# Anti-Sigma Factor Antagonist and a Helical Minibinder: A Case Study in Interface Substitution

The target is an anti-sigma factor antagonist from Spirochaetota.

Target sequence: MQIATYEKEGTLIINIIGEVDLYNAPKIKEVINDTIKKNFTKFIINMNEVTYIDSTGIGSLIFARQTILAAKGSLRLINIKDSVKKIFELTKLNNFFTIYNSESEAIASFSK

Starting minibinder sequence: SDPLADVEAFVKGILEAYGDRPKEKLERLVEKLKRKLAEAGSEEERKEAFRDFFKEVLEVLEQ

Structure prediction before any mutation:
Amino acid sequence: MQIATYEKEGTLIINIIGEVDLYNAPKIKEVINDTIKKNFTKFIINMNEVTYIDSTGIGSLIFARQTILAAKGSLRLINIKDSVKKIFELTKLNNFFTIYNSESEAIASFSK
Amino acid sequence: SDPLADVEAFVKGILEAYGDRPKEKLERLVEKLKRKLAEAGSEEERKEAFRDFFKEVLEVLEQ
Repeated sequence: MQIATYEKEGTLIINIIGEVDLYNAPKIKEVINDTIKKNFTKFIINMNEVTYIDSTGIGSLIFARQTILAAKGSLRLINIKDSVKKIFELTKLNNFFTIYNSESEAIASFSK
Repeated sequence: SDPLADVEAFVKGILEAYGDRPKEKLERLVEKLKRKLAEAGSEEERKEAFRDFFKEVLEVLEQ
């Protein structure tokens, strides 16, 4: 798993690449905690290159959401694909997160 | 970061979305995972326990 971050229009975009499981899920939380300390309040996690996610990976996204919410920020997920999308639908967690199909839609959502 | 805490957050999120229908079964699966982790003698056994847990949860939800 790799994580790359960049900023666009005051939003932190977090690109996750590969498999998200018990070995790498903590890195997601670490990035969120570090960036909250830098006063970001708008977060996008890009799932476009996530090939697998399990219970620990999803649990880490739930913790990230709670941490961001506790800091009065907002989280969006984007580009959930194929098998990962089926897992979100089966667990009904697609209703728990705010999900868009593109970065531009997610950025626009912070102005609503 | 504690992977068991992540699993418990995952189950809690599902129960918030599903309601209590799968609660008893999911709680039994969490307890089964905890027993397997307590008995695991290797990292490979730990990996297998988490993989089996996730598969079993998805099977419960497909019923």

Every structure described here, and the direction of every change in binding, was computed; none of it was confirmed by measurement.

## 1. D6S and K47R

The first candidate carried two substitutions, D6S on helix 1 of the binder and K47R on helix 3. It was predicted to bind far more weakly, so the starting design remained the parent sequence. Binder Asp6 had formed a salt bridge with target Lys29 and packed against target Thr56, Gly59 and Phe63, while binder Lys47 had rested on target Tyr23. The model settled on no reliable placement for the variant, so its new contacts cannot be read. Serine has no charge to offer Lys29, which probably hurt, whereas K47R kept its positive charge. The pair was not separated.

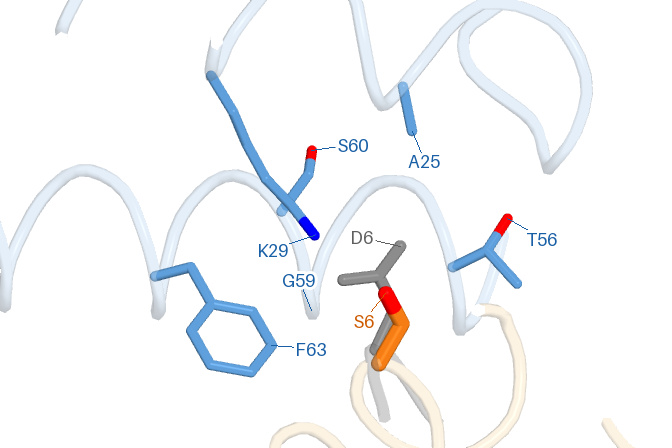
Close-up of D6S, the variant laid onto the earlier design's pose, with the old side chain gray, the new one orange, and target residues Ala25, Lys29, Thr56, Gly59, Ser60 and Phe63 blue. Only one of the repeated predictions is pictured each time, with dashes for its possible hydrogen bonds; a bond that most other predictions lack is treated as absent in the text.

## 2. V7A and Y18N

Both substitutions, V7A and Y18N, lay on helix 1. The candidate came out ahead in the prediction and became the new parent sequence. Binder Val7 had only brushed target Ser55 and Thr56, and Ala7 still grazed Ser55. Binder Tyr18 had hydrogen-bonded to the backbone of target Leu90 and packed on Thr91 and Lys92; Asn18 hydrogen-bonded instead to the backbone of Thr91 and kept its packing on Lys92. Asparagine is smaller but still polar, which may be why a hydrogen bond survived. Which substitution produced the gain was not resolved.

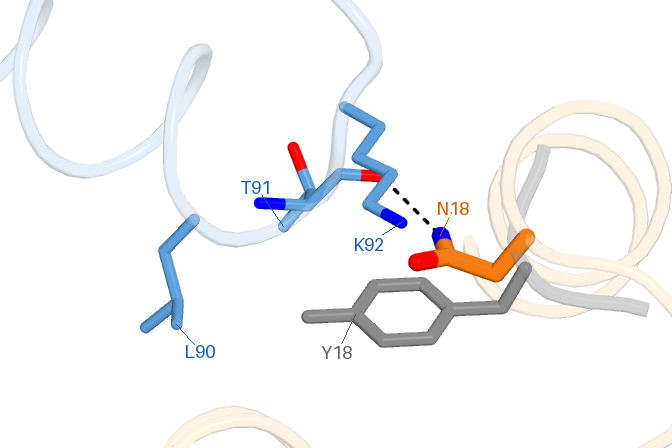
Close-up of Y18N beside target residues Leu90, Thr91 and Lys92.

## 3. A5L, F10W and G13Y

Three helix 1 positions changed together: A5L, F10W and G13Y. Computed binding went down sharply, and the parent sequence stood. Binder Ala5 had packed on target Phe63, but Leu5 held no steady contact. Trp10 kept the packing of Phe10 on target Ser55, Ile58 and Thr91 but lost Leu93. Tyr13 gained contacts that Gly13 had lacked, packing on Lys92, Leu93 and Phe96 and hydrogen-bonding to the Lys92 backbone. Meanwhile, binder Asp6 and Ala9 both lost their packing on Phe63. The added bulk may have disturbed the fit of the helix, though no single substitution can be blamed.

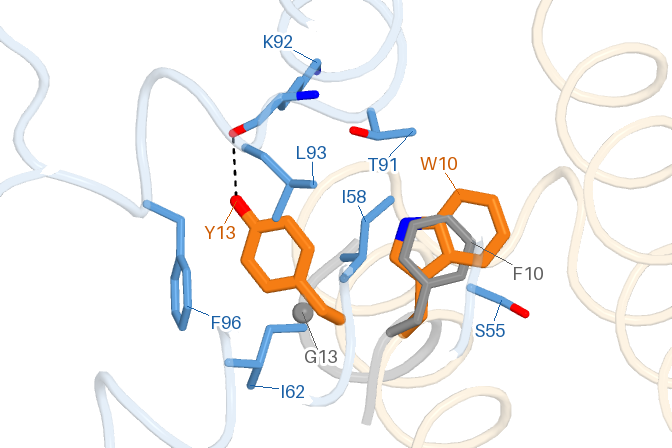
Close-up of F10W and G13Y beside target residues Ser55, Ile58, Ile62, Thr91, Lys92, Leu93 and Phe96.

## 4. F54Y and L61V

This candidate combined F54Y and L61V, both on helix 3. The calculation disfavored it strongly, and the parent sequence was kept. Binder Phe54 had packed on target Ile53, Asp54, Ser55 and Ile87; Tyr54 touched Thr91 instead. Binder Leu61 had packed on target Leu90 and Thr91, while Val61 met Gln66, partly through a backbone hydrogen bond. The binder had shifted to a different pose, so these contacts describe a new arrangement rather than a local exchange. They do not show which substitution caused the shift.

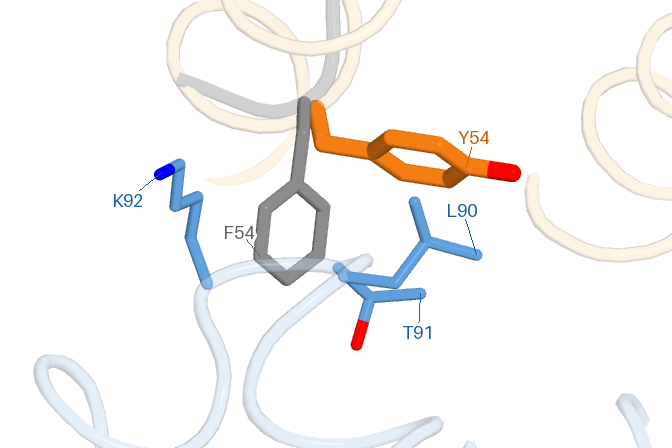
Close-up of F54Y, with the old binder laid onto the new pose, beside target residues Leu90, Thr91 and Lys92.

## 5. P3A and F50V

P3A, on helix 1, was paired with F50V, on helix 3. Computed binding was essentially unchanged, and the parent sequence was retained. Residue 3 of the binder skimmed target Leu22 and Thr56 both before and after. Phe50 had packed on those same two target residues, and the smaller Val50 kept only Thr56. Binder Ala5 and Asp6 also lost their packing on target Phe63, while binder Phe54 gained a contact with Ile58. Losses and gains may have offset each other, but the contacts do not prove it.

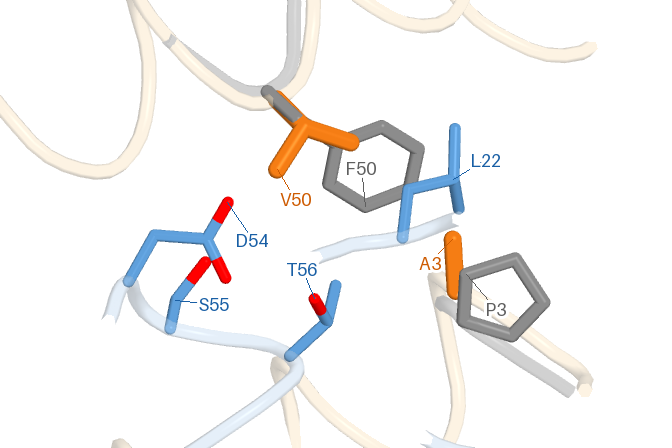
Close-up of F50V and P3A beside target residues Leu22, Asp54, Ser55 and Thr56.

## 6. F54D

A single substitution on helix 3, F54D, was favored by the calculation and entered the parent sequence. Binder Phe54 had packed on target Ile53, Asp54, Ser55 and Ile87. Asp54 of the binder gave up most of that surface but hydrogen-bonded to both the side chain and the backbone of target Ser55. It did so despite lying near target Asp54, which carries the same charge. A short, polar side chain probably suited Ser55 better than a greasy ring. Elsewhere, binder Pro3 now packed on target Leu22, and binder Asp6 gained a hydrogen bond to Ser60.

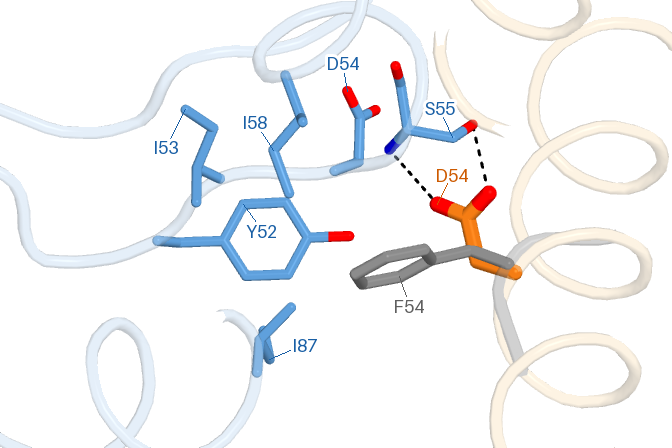
Close-up of F54D beside target residues Tyr52, Ile53, Asp54, Ser55, Ile58 and Ile87.

## 7. A7M

On helix 1, A7M was tested alone. It was predicted to weaken binding, and the parent sequence did not change. Binder Ala7 had only grazed target Ser55, and the much longer Met7 did no more than that. Binder Lys47 gained a salt bridge with target Asp21, yet binder Glu16 lost its packing on target Phe96. The extra bulk bought no useful contact at position 7 and may have cost some fit nearby.

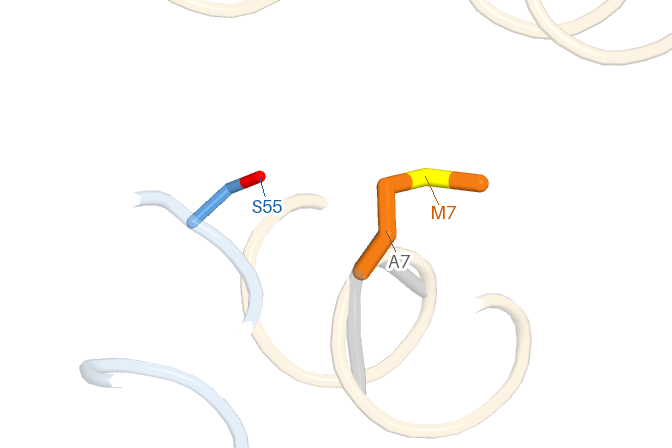
Close-up of A7M beside target residue Ser55.

## 8. G13A, F50R and D54A

The next candidate joined G13A on helix 1 to F50R and D54A on helix 3. Its computed binding fell by a wide margin, leaving the parent sequence in place. In the parent, binder Gly13 lay close to target Ile62, Leu93 and Phe96, Phe50 packed on Leu22 and Thr56, and Asp54 hydrogen-bonded to Ser55. No trustworthy pose emerged for the variant. Alanine cannot make the side-chain hydrogen bonds of Asp54, and arginine puts a charge where an aromatic ring had met target Leu22. Either change could have contributed, but the combination hides their shares.

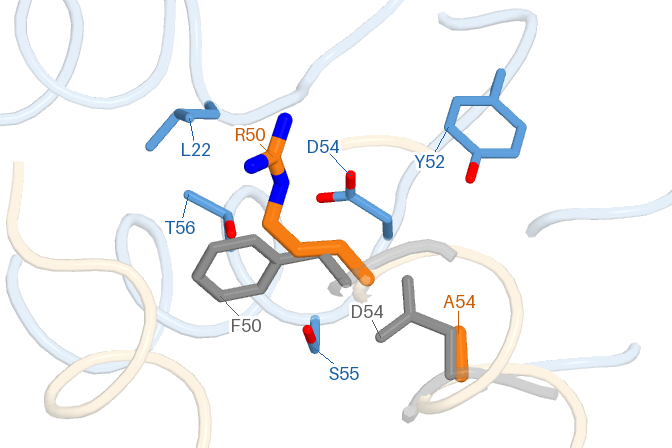
Close-up of D54A and F50R beside target residues Leu22, Tyr52, Asp54, Ser55 and Thr56.

## 9. P3A, A5E and G13A

All three substitutions, P3A, A5E and G13A, fell on helix 1. The prediction showed no appreciable change, and the parent sequence stayed. Binder Ala3 made lighter contact with target Leu22 than Pro3 had, and Glu5 lost the packing of Ala5 on target Phe63. Ala13, in contrast, packed on Ile62 and Phe96, where glycine had offered almost nothing. Binder Asp6 lost its hydrogen bond to Ser60 and its packing on Phe63. The small methyl group at position 13 may have offset some of these losses.

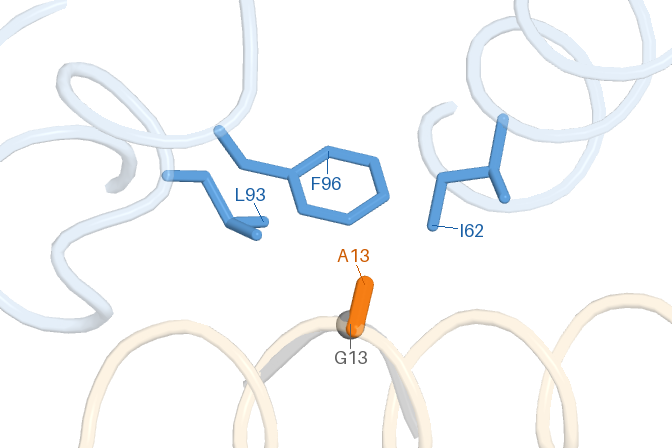
Close-up of G13A beside target residues Ile62, Leu93 and Phe96.

## 10. G13I

G13I placed a branched, greasy side chain at the same helix 1 position. The candidate came out behind in the prediction, and the parent sequence was unchanged. Ile13 did pack on target Ile62, Leu93 and Phe96, which Gly13 had barely reached. At the same time, binder Pro3 lost target Leu22, Ala5 lost Phe63, and Asp6 lost its hydrogen bond to Ser60. The larger side chain probably gained its local contacts at the expense of the rest of the helix.

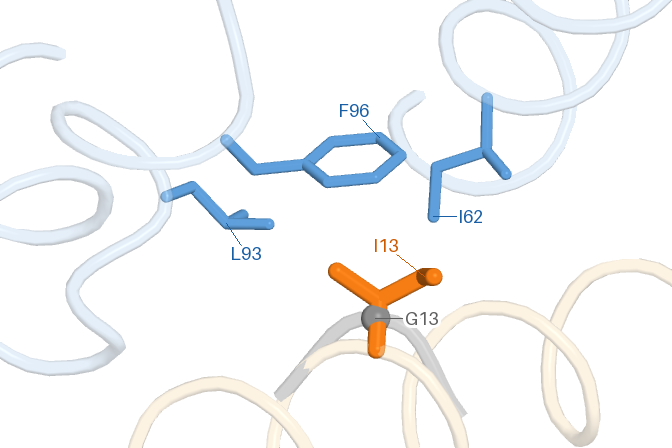
Close-up of G13I beside target residues Ile62, Leu93 and Phe96.

## 11. D54R

D54R reversed the charge at position 54 on helix 3. It was predicted to bind more weakly, so the parent sequence held. Binder Asp54 had hydrogen-bonded to target Ser55. Arg54 reached instead to target Tyr52, Asp54 and Ile87, and hydrogen-bonded to the backbone of Ile53. Although arginine removed the like-charge pairing with target Asp54, that did not compensate. The short acid's hydrogen bonds to Ser55 were probably worth more than the wider reach.

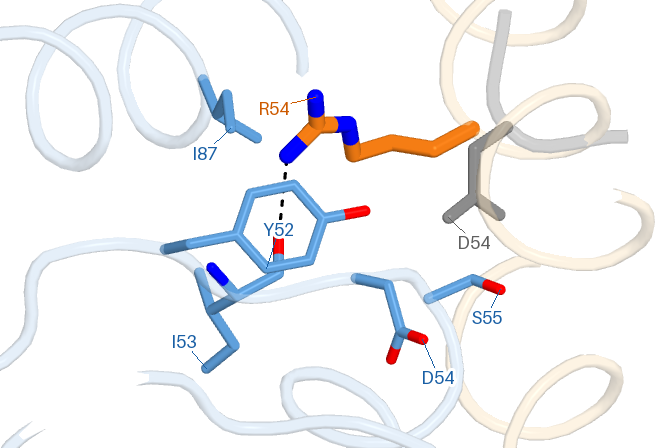
Close-up of D54R beside target residues Tyr52, Ile53, Asp54, Ser55 and Ile87.

## 12. D2E, P3A and A17V

Three helix 1 substitutions, D2E, P3A and A17V, were combined. The candidate was predicted to bind more tightly, and all three entered the parent sequence. Binder Asp2 had made no steady contact; Glu2 formed a salt bridge with target Lys29 and packed on Pro26. Ala3 kept the packing of Pro3 on target Leu22. Val17 extended the contact of Ala17 with target Lys92 to include Asn95 and Phe96. A longer acid near a lysine and a larger nonpolar group near a phenylalanine are both plausible sources of the gain, but they were not tested apart.

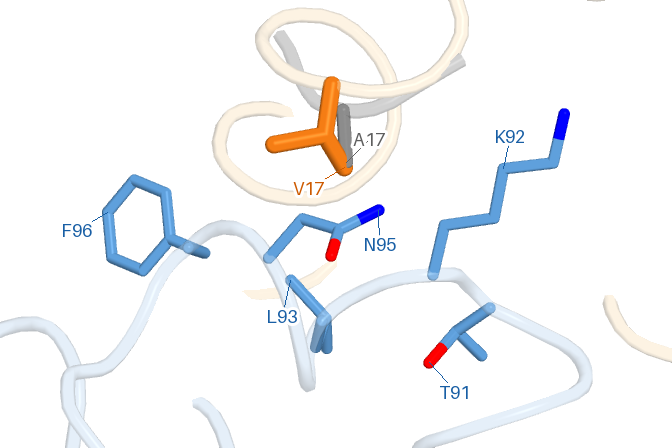
Close-up of A17V beside target residues Thr91, Lys92, Leu93, Asn95 and Phe96.

## 13. E43S, F50H and D54E

On helix 3, E43S, F50H and D54E were introduced together. The calculation disfavored the candidate, and the parent sequence was kept. Binder Glu43 had hydrogen-bonded to target Tyr23, which Ser43 scarcely reached. His50 kept the packing on target Thr56 but lost Leu22. Glu54 preserved the hydrogen bonds to target Ser55 and packed more widely, on Asp54 and Ile87 as well. Since those bonds survived, the weakening may owe more to the shorter serine or the more polar histidine, though the longer acid is not cleared.

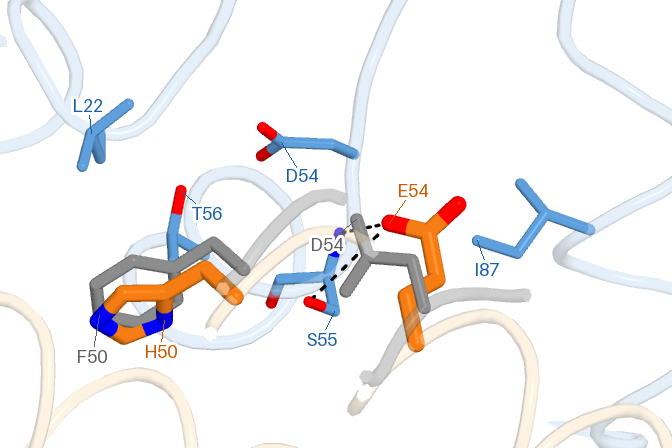
Close-up of D54E and F50H beside target residues Leu22, Asp54, Ser55, Thr56 and Ile87.

## 14. L61K

L61K changed one residue near the end of helix 3. Computed binding went down, and the parent sequence remained. Binder Leu61 had packed on target Thr91, whereas Lys61 held no steady contact with the target. Binder Asp6, Ile14 and Val17 also lost contacts, with target Ser60, Leu93 and Asn95 respectively. A charged, flexible side chain was probably a poor replacement for a nonpolar one here.

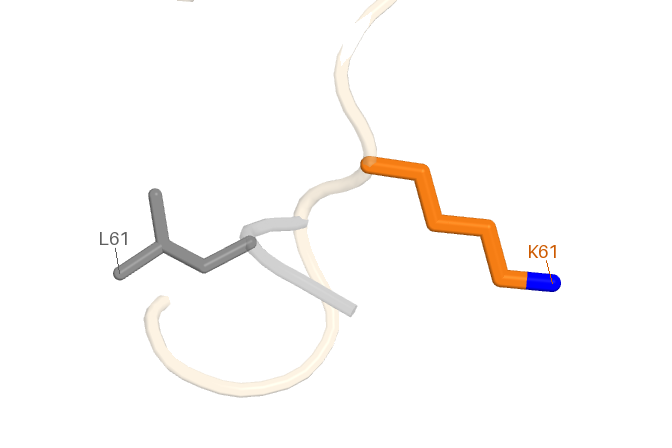
Close-up of L61K, with the old binder laid onto the new pose and no target residue near enough to be drawn.

## 15. E2D, A3I and N18Y

This candidate brought together E2D, A3I and N18Y on helix 1. It was predicted to bind much more weakly, and the parent sequence was untouched. Binder Glu2 had paired with target Lys29 and packed on Pro26; the shorter Asp2 hardly reached Lys29. Ile3 still packed on target Leu22. Tyr18 hydrogen-bonded to the backbone of Leu90 rather than Thr91, and packed on Thr91 and Lys92. Loss of the salt bridge is a likely contributor, but the combination leaves the cause open.

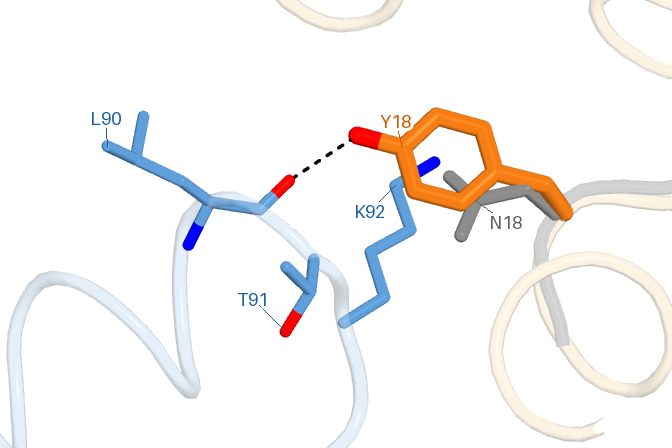
Close-up of N18Y beside target residues Leu90, Thr91 and Lys92.

## 16. A7K and F10L

A7K and F10L altered neighboring parts of helix 1. Computed binding dropped heavily, and the parent sequence was retained. Binder Ala7 had sat lightly against target Ser55, while Phe10 had packed on Ser55, Ile58, Thr91 and Leu93. The variant had no dependable pose from which to read new contacts. Lysine adds length and charge, and leucine lacks the aromatic ring of phenylalanine; either may have hurt, and the two were not separated.

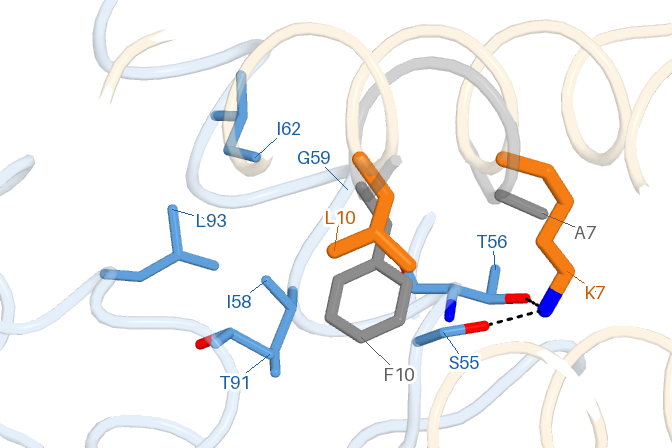
Close-up of F10L and A7K beside target residues Ser55, Thr56, Ile58, Gly59, Ile62, Thr91 and Leu93.

## 17. N18Y

Here N18Y stood alone on helix 1. The calculation found next to no difference, and the parent sequence kept its asparagine. Binder Asn18 had hydrogen-bonded to the backbone of target Thr91 and packed on Lys92. Tyr18 used the backbone of Leu90 instead and packed on both Thr91 and Lys92. The two polar side chains appeared interchangeable here, so N18Y by itself does not account for the steep loss seen when it accompanied E2D and A3I.

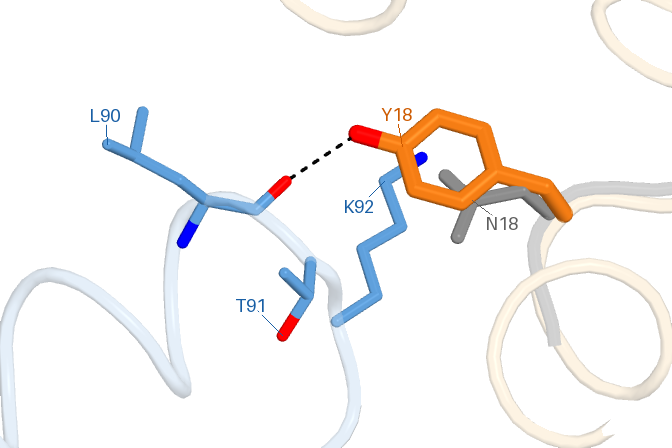
Close-up of N18Y, tested alone, beside target residues Leu90, Thr91 and Lys92.

## 18. R46I

R46I replaced a charged residue of helix 3 with a nonpolar one. Predicted binding stayed about level, and the parent sequence was not altered. Both binder Arg46 and Ile46 made only marginal contact with target Leu22. Binder Asp6 lost its hydrogen bond to target Ser60, without a clear effect on the outcome. The position probably lies too far toward the edge of the interface for this change to matter much.

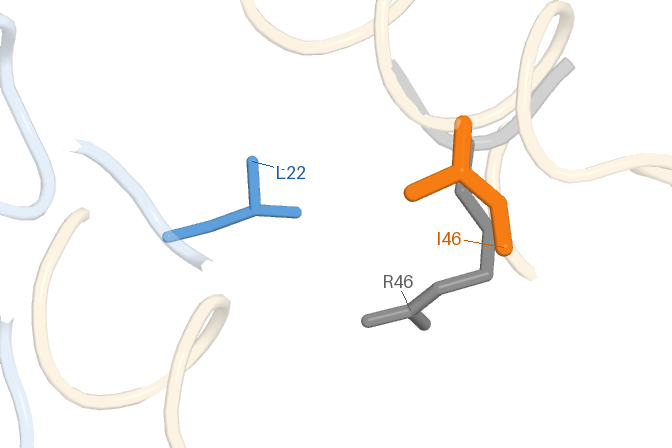
Close-up of R46I beside target residue Leu22.

## 19. A7S, N18S and D54E

A7S and N18S on helix 1 were joined by D54E on helix 3. The candidate was predicted to weaken binding, and the parent sequence stood. Ser7 only grazed target Thr56, much as Ala7 had grazed Ser55. Ser18 lost the hydrogen bond that Asn18 had made to the Thr91 backbone. Glu54 kept a hydrogen bond to the backbone of target Ser55 but lost the one to its side chain. The shorter serine at position 18 and the longer acid at position 54 may both have contributed.

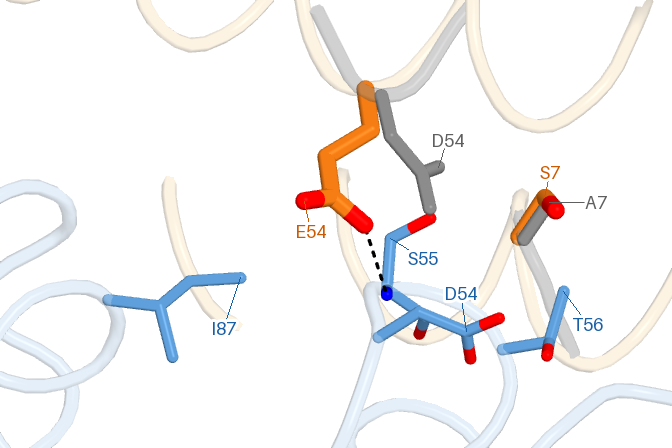
Close-up of D54E and A7S beside target residues Asp54, Ser55, Thr56 and Ile87.

## The final design

The best design was the parent sequence that had stood since D2E, P3A and A17V were added to V7A, Y18N and F54D. It was predicted to bind far more tightly than the starting design.

Final minibinder sequence: SEALADAEAFVKGILEVNGDRPKEKLERLVEKLKRKLAEAGSEEERKEAFRDFDKEVLEVLEQ

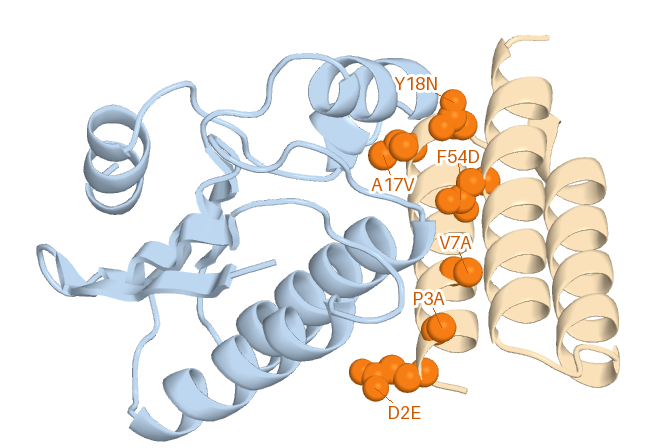
The whole final complex, with the target pale blue, the binder pale orange, and the side chains that differ from the start shown as orange spheres.

## What this target wants from a binder

The predictions favor acids on helix 1 facing target Lys29. Asp6 and Glu2 both paired with it in the final design, and the candidates that lost either acid's pairing fell sharply, though always alongside other changes.

Position 54 gave the clearest lesson. A short acid that hydrogen-bonded to target Ser55 outdid phenylalanine and arginine in single substitutions. Tyrosine, alanine and glutamate also appeared only in weaker candidates, but always in company.

Nonpolar side chains are expected to serve best at positions 10 and 61. Phe10 spanned target Ser55, Ile58, Thr91 and Leu93, and both of its replacements came in much weaker combinations. Leu61 was disfavored as lysine on its own. Phe50 looked more tolerant: valine was accepted beside P3A, while arginine and histidine appeared only in losing combinations. Val17 came with a gain, but was never tested alone.

Small residues are the safer choice at positions 7 and 13. Methionine at 7 and isoleucine at 13 each weakened computed binding alone, while alanine at 13 was tolerated in one combination. Position 18 accepted asparagine or tyrosine equally, and position 46 accepted arginine or isoleucine.

What to avoid, then, is bulk where the helix lies close to the target, loss of the acids near Lys29, and the assumption that more contacts mean tighter binding. Ile13 and Arg54 both reached more of the target, and both were predicted to bind more weakly.